Target, an Hsp20/alpha crystallin family protein from Halobacteria: MPSTAPQTFSLPTRVVHEPEADRFSVVVETRGATLEDITVAVGSQTIRLEVDGLMQHVDEFVPPSPERSFGDDRQAHYHNGILTISVETVPRRD

Starting nanobody, numbered sequentially along the chain: QVQLQESGGGLVQPGGSLRLSCAASGTVSRISAMGWYRQAPGKERELVASITNGGRANYAESVEGRFTISRDNVKNTLYLQMNSLKPEDTAMYYCRDELLGSWGQGTQVTVSS

In silico complex, binder last:
Amino acid sequence: MPSTAPQTFSLPTRVVHEPEADRFSVVVETRGATLEDITVAVGSQTIRLEVDGLMQHVDEFVPPSPERSFGDDRQAHYHNGILTISVETVPRRD
Amino acid sequence: QVQLQESGGGLVQPGGSLRLSCAASGTVSRISAMGWYRQAPGKERELVASITNGGRANYAESVEGRFTISRDNVKNTLYLQMNSLKPEDTAMYYCRDELLGSWGQGTQVTVSS
Repeated sequence: MPSTAPQTFSLPTRVVHEPEADRFSVVVETRGATLEDITVAVGSQTIRLEVDGLMQHVDEFVPPSPERSFGDDRQAHYHNGILTISVETVPRRD
Repeated sequence: QVQLQESGGGLVQPGGSLRLSCAASGTVSRISAMGWYRQAPGKERELVASITNGGRANYAESVEGRFTISRDNVKNTLYLQMNSLKPEDTAMYYCRDELLGSWGQGTQVTVSS
């Protein structure tokens, strides 16, 4: 039977973890989305990316290990259809 | 770096209305989800409403139908229209840039007869 649920699919994505620098980066090719279509939120245990184009795309990224969290040093930019999100990783404190 | 400045709080009677504003600076705020949070004395800070860059909003159940979040991406300003206010809505209200994790200083809303 065909599904009636909304479909999501992955955009071309590279995850880069630099443990010596305590950085976690996500690079996404958005296939030409405009700024209005892109929304990013960062929590201590998730990076949430939504790209609303012809089809909705939702991804979540988690810290590189259970002992790490995403910290407060965060950067993002969007240029030529490429979204880059770079966040600090810190020891988890819960 | 982003700075967030809330305004528009005050004292109102039950059933009244207020409109909160949050001015944001910084280039990355244009792709950030934005949110309004509130914290009453002795309680944890809670999400009231959030909005995507494209204008899709979500609301806490307790305020749905009474509050409206909106954003003006040209002015880089976030709004919260609060109607049919109840004493339970009394709190310090904060805006937040959900990408950078930045908070404003807060604006007090007090609903009292």

All structures and binding outcomes here are computed predictions, not measurements.

## Step 1

Q: What does N53R in the binder's CDR2 do?

A: Predicted binding is reduced. N53 hydrogen-bonds to the backbone of target L35 and I38. Arginine keeps the L35 bond but loses I38, perhaps because it is too long, and binder L99 loses contact with target A76.

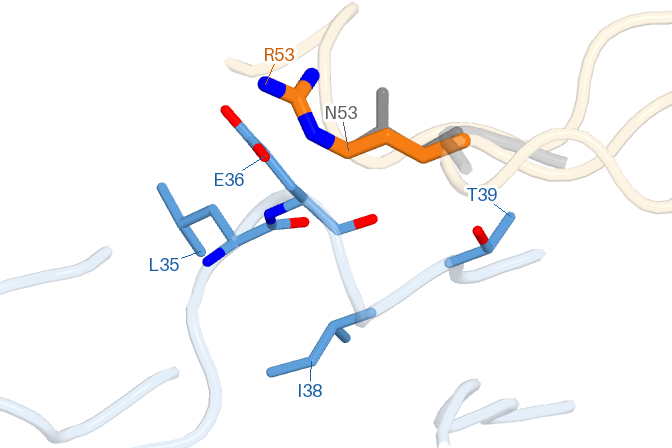
N53R near target L35, E36, I38 and T39, with the old side chain gray, the new one orange and target residues blue. These views use one predicted model apiece and draw its polar contacts as dashes; the text follows the consensus of the predictions, so the two can differ.

## Step 2

Q: How do I31G in CDR1 and N53G fare together?

A: They score far below the starting design, with no reliable placement on the target. Glycine removes both I31's nonpolar contact with target L35 and I38 and N53's side-chain hydrogen bonds. Either loss could be responsible.

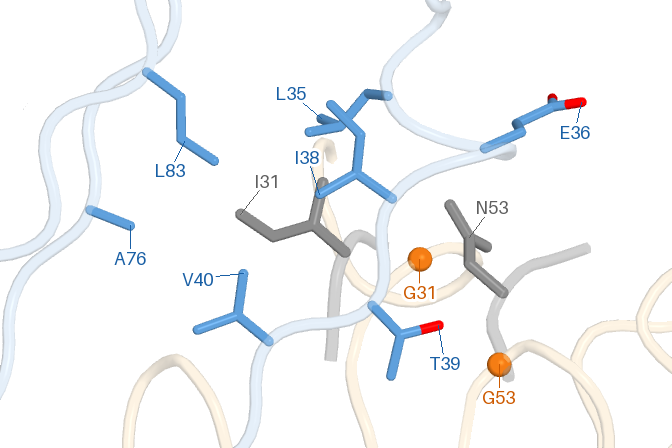
I31G and N53G with target L35, I38, T39 and V40.

## Step 3

Q: What about I31M with L99W in CDR3?

A: The pair is predicted to be very damaging, and its binding mode is uncertain. Binder L99 normally rests against target V40 and A76. Tryptophan may be too bulky there, though its effect is not isolated.

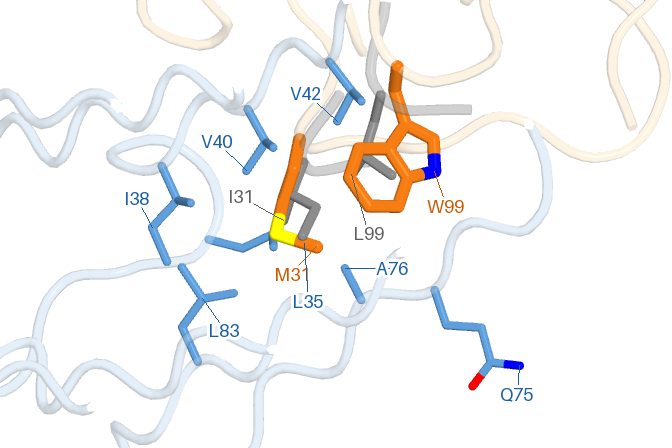
I31M and L99W with target L35, I38, V40 and A76.

## Step 4

Q: What follows from I31L plus L100G in CDR3?

A: Predicted binding is essentially unchanged, so the starting sequence remains the working design. L31 retains target L35 and I38 and adds A76, H77, Y78 and L83. However, G100 gives up most of leucine's contact with target R74, and binder N53 loses contact with target E36. Gains and losses may cancel.

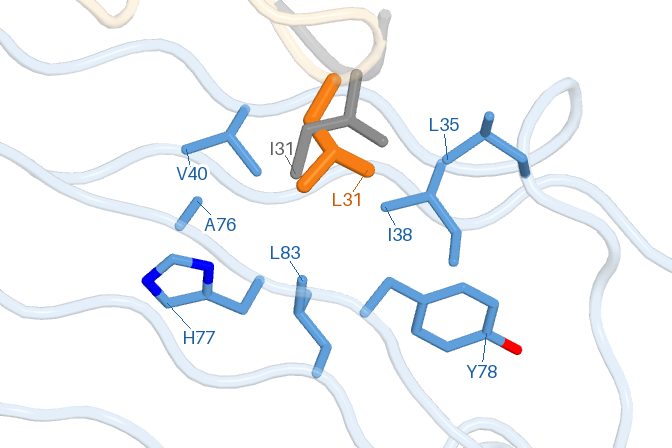
I31L among target L35, I38, A76, H77, Y78 and L83.

## Step 5

Q: How does V28I in CDR1 do alongside L99Q?

A: This variant is predicted to bind much more weakly and has no dependable pose. V28 only grazes target A76, so the likelier cause is a polar glutamine where L99 meets nonpolar target V40.

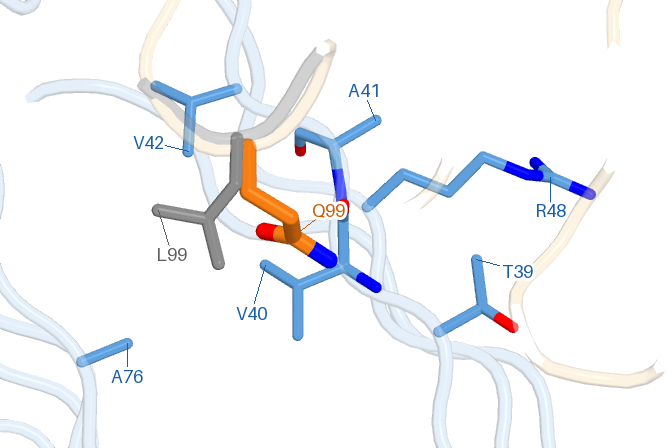
L99Q, overlaid on the working design's pose, near target V40, A41 and A76.

## Step 6

Q: What is the effect of G54L in CDR2 with L100R?

A: Predicted binding is reduced. L54 touches target E36 and D37 but loses glycine's backbone hydrogen bond to E36. R100 makes little contact with target R74, whose positive charge may repel it.

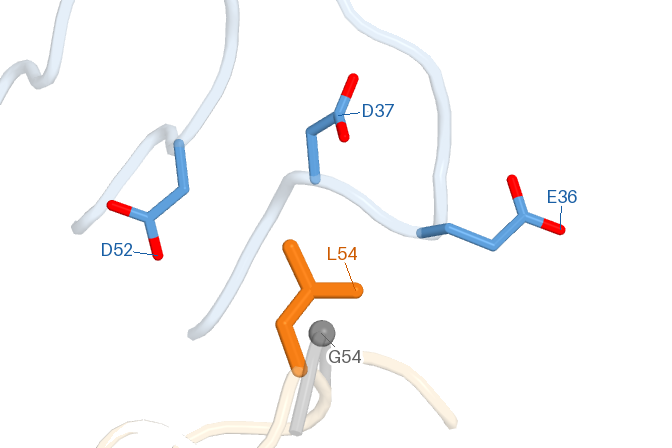
G54L beside target E36, D37 and D52.

## Step 7

Q: What does R30L in CDR1 do?

A: It is predicted to be advantageous and enters the working design. Arginine only brushes target L35, whereas leucine settles against it, and binder I31 gains contact with target A76. A nonpolar neighbor plausibly suits L35.

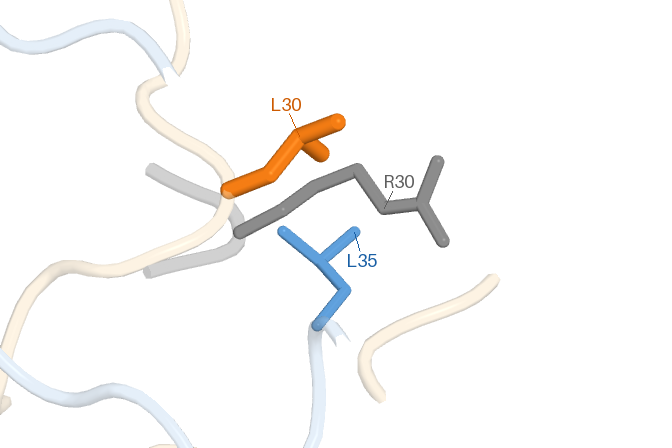
R30L next to target L35.

## Step 8

Q: How do N53M and R56A, both in CDR2, fare?

A: They score far below the working design, and no trustworthy complex emerges. Methionine cannot reproduce N53's side-chain hydrogen bonds, and alanine cannot replace R56's salt bridges to target E50 and D52. Both losses may matter.

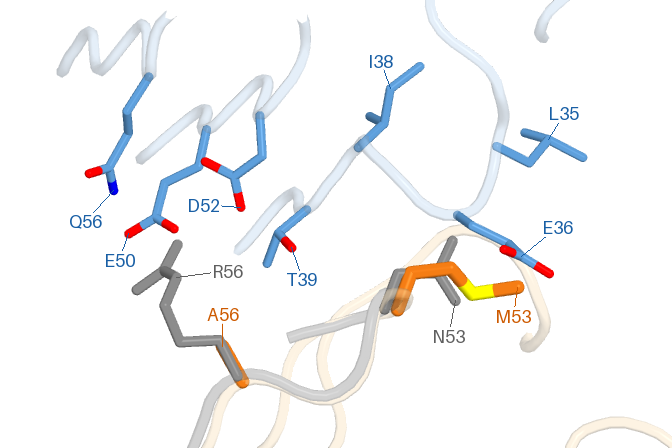
N53M and R56A with target L35, I38, E50 and D52.

## Step 9

Q: What happens with L100K alone?

A: The variant is predicted to bind more weakly. L100 now only skims target D72 and R74, while lysine adds a hydrogen bond to the R74 backbone. As with L100R, positive charge near R74 may be the cost.

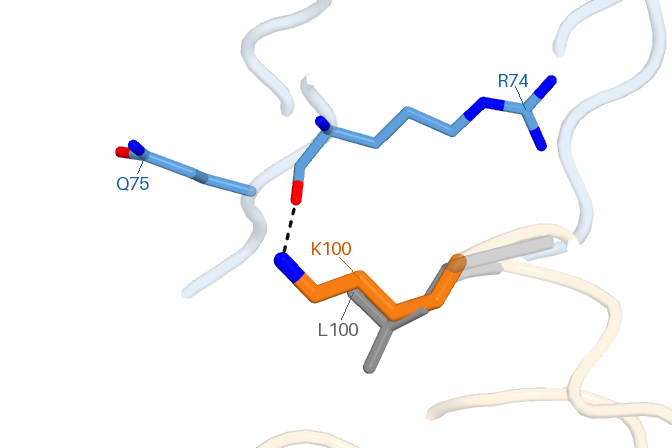
L100K near target R74 and Q75.

## Step 10

Q: What do L30W and R56Q do together?

A: Predicted binding is greatly reduced. W30 still contacts target L35, but the new glutamine trades the salt bridges to target E50 and D52 for a hydrogen bond to the target's own Q56, probably a poor exchange. Binder I31 also loses target A76, and binder G54 loses its bond to target E36.

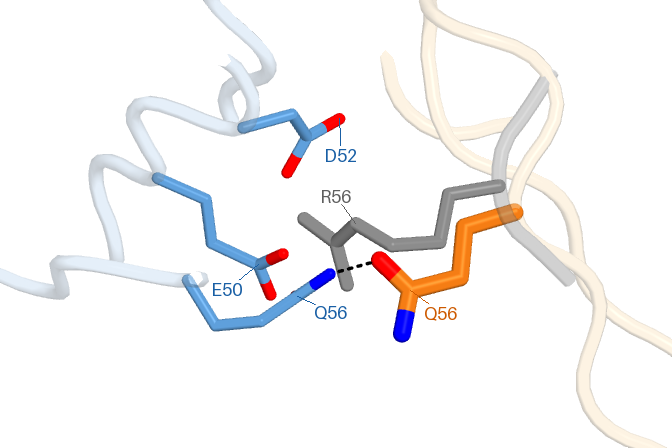
R56Q facing target E50, D52 and Q56.

## Step 11

Q: What about L30H with G101L in CDR3?

A: The combination is predicted to be highly damaging, leaving the pose unresolved. Histidine is a more polar partner for target L35, and leucine adds bulk where glycine hardly meets target R74. Their effects cannot be separated.

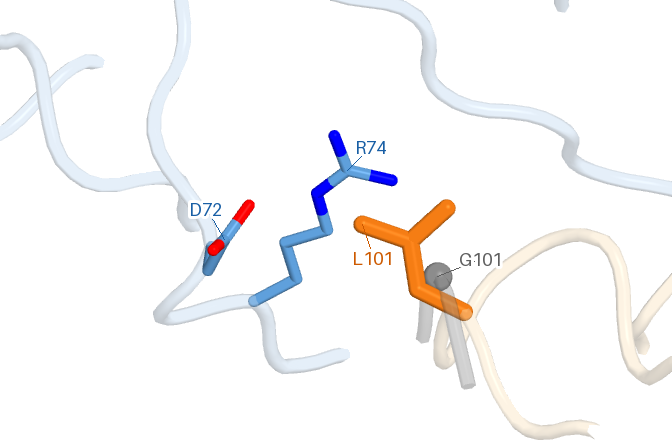
G101L near target D72 and R74.

## Step 12

Q: How does I31D fare by itself?

A: It scores far below the working design, without a credible placement. I31 lies against target L35, I38, V40 and A76, and burying a charge among these nonpolar residues is probably very costly.

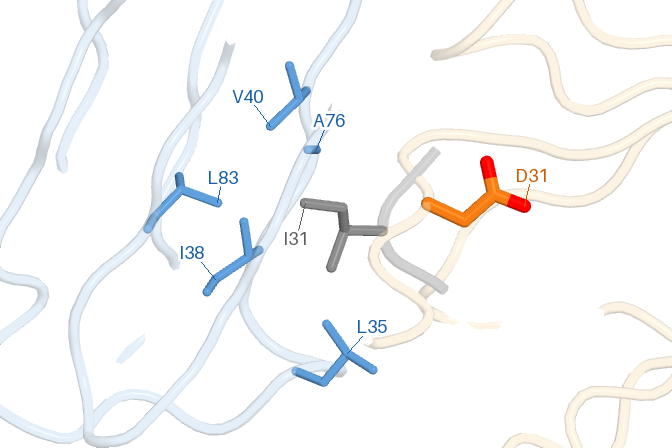
I31D among target L35, I38, V40, A76 and L83.

## Step 13

Q: What results from L30W plus N53W?

A: This variant is predicted to bind far more weakly, and its position is uncertain. W30 can contact target L35, as step 10 shows, so suspicion falls more on W53, a large ring unlikely to reproduce asparagine's bonds to the target backbone.

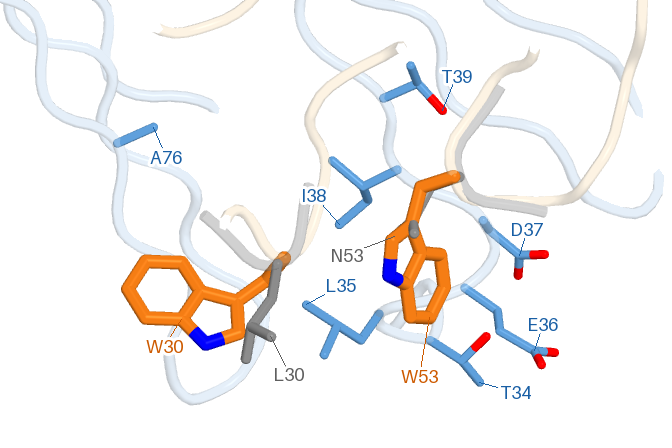
L30W and N53W, overlaid on the working design's pose, near target L35, E36, I38 and T39.

## Step 14

Q: How do R56N and L99I perform?

A: Predicted binding is sharply reduced, with no reliable pose. Asparagine lacks the charge and reach to form salt bridges with target E50 and D52. Isoleucine stays nonpolar, but its branching might fit differently against target V40.

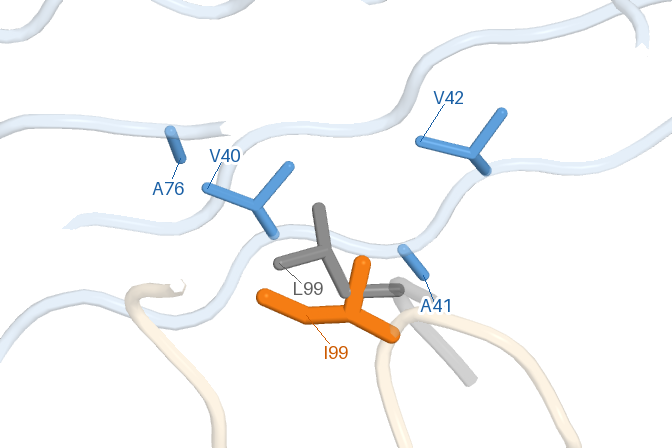
L99I near target V40, A41, V42 and A76.

## Step 15

Q: What happens when I31M is paired with A33L in CDR1?

A: The variant is predicted to bind more tightly, and both mutations join the working design. M31 gives up side-chain contact with target V40 but reaches H77, Y78 and L83. L33 adds contact with target T39 and A41, and both keep their backbone bonds to V40. Fuller packing may explain the gain, though neither mutation is tested alone. This result also points to L99W as the problem in step 3.

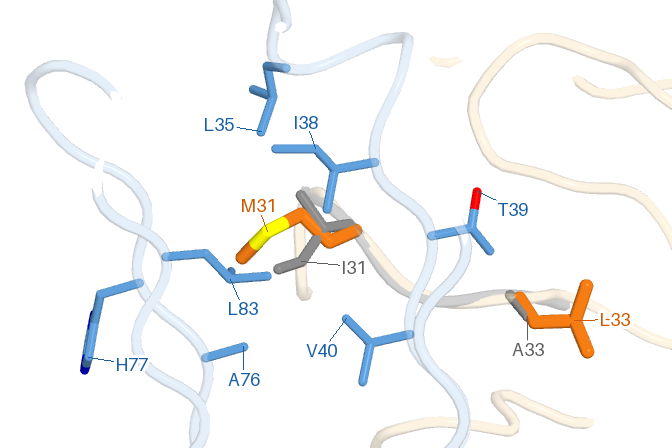
I31M and A33L with target L35, I38, T39, V40, H77 and L83.

## Step 16

Q: What do G54N and L99K do?

A: They are predicted to be severely damaging, and the complex cannot be modelled reliably. Lysine would bring charge against nonpolar target V40, while asparagine might disturb G54's backbone bond to target E36.

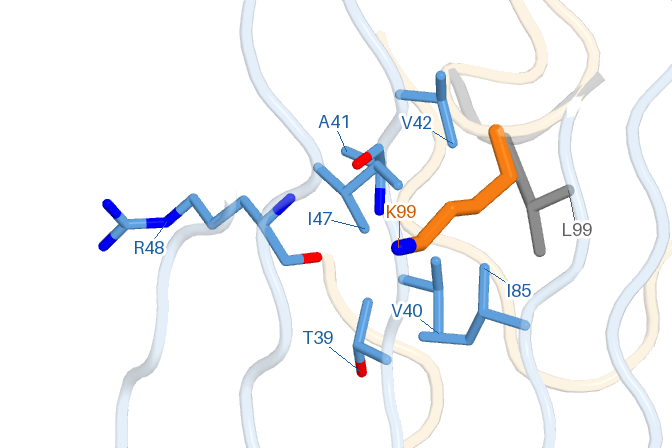
L99K, overlaid on the working design's pose, near target V40, V42, I47 and I85.

## Step 17

Q: How does L33I fare with L100F?

A: The pair scores far below the working design and finds no convincing pose. Isoleucine branches close to the backbone that bonds to target V40, and phenylalanine adds bulk near target D72 and R74. Either might disrupt the fit.

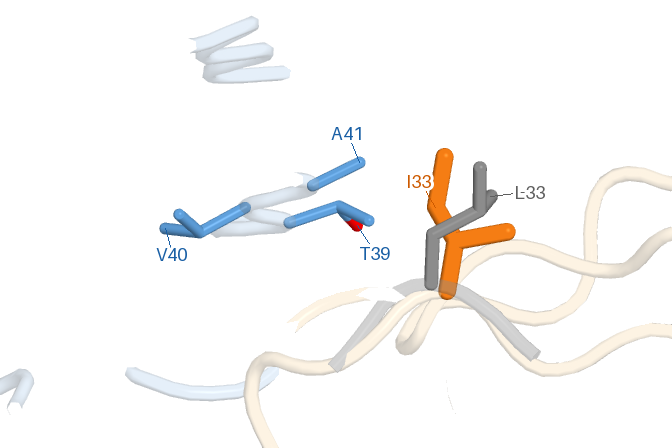
L33I beside target T39, V40 and A41.

## Step 18

Q: What is the effect of G101Y alone?

A: Predicted binding is greatly reduced. Tyrosine lies against target D72 and R74, where glycine only grazes R74, so the contacts do not explain the drop. The binder's backbone may need glycine's flexibility here.

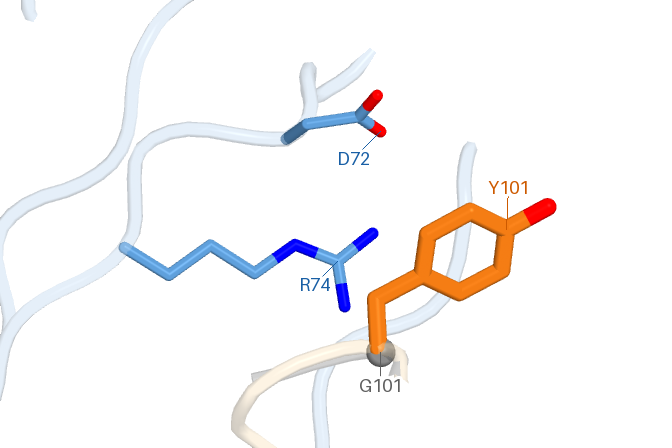
G101Y with target D72 and R74.

## Step 19

Q: What follows from L30R together with M31F?

A: Predicted binding is improved, and both mutations are kept. F31 contacts target L35, I38, Y78 and L83 and retains the backbone bond to V40, while shedding A76 and H77. The restored R30 only brushes target L35 and E36. Binder L99 regains target A76, and binder L100 meets target Q75. The aromatic ring may fill the nonpolar patch better, but its contribution is not isolated.

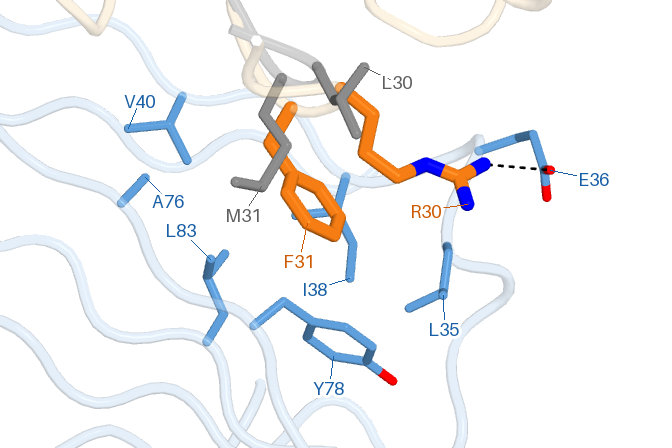
L30R and M31F with target L35, E36, I38, Y78 and L83.

## What the target wants

The best design is the one from step 19: QVQLQESGGGLVQPGGSLRLSCAASGTVSRFSLMGWYRQAPGKERELVASITNGGRANYAESVEGRFTISRDNVKNTLYLQMNSLKPEDTAMYYCRDELLGSWGQGTQVTVSS

It differs from the start only by I31F and A33L, has a confidently modelled interface, and is predicted to bind much more tightly.

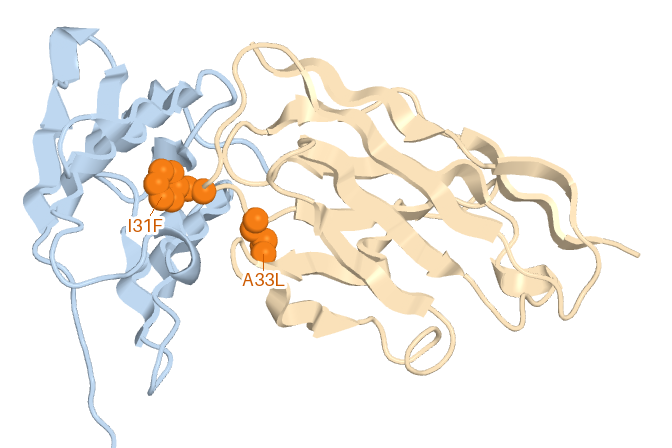
The final complex, with the target pale blue, the binder pale orange and side chains that differ from the start as orange spheres.

The predictions favor a large nonpolar residue at binder position 31, against target L35, I38, Y78 and L83, and leucine at 33, across target T39 and A41. Backbone hydrogen bonds from binder 31, 33 and E98 hold the target strand at V40 and V42. Position 30 is more adaptable, with leucine and arginine each appearing in an improved design.

They also favor keeping binder N53 for its bonds to the backbone of target L35 and I38, G54 for its bond to target E36, R56 for salt bridges with target E50 and D52, and L99 against target V40 and A76. Every variant altering these scores lower, although only N53 is changed alone.

The changes to avoid, by these predictions, are aspartate at binder position 31, positive charge at 100 and bulk at 101. Added contacts alone do not guarantee better predicted binding.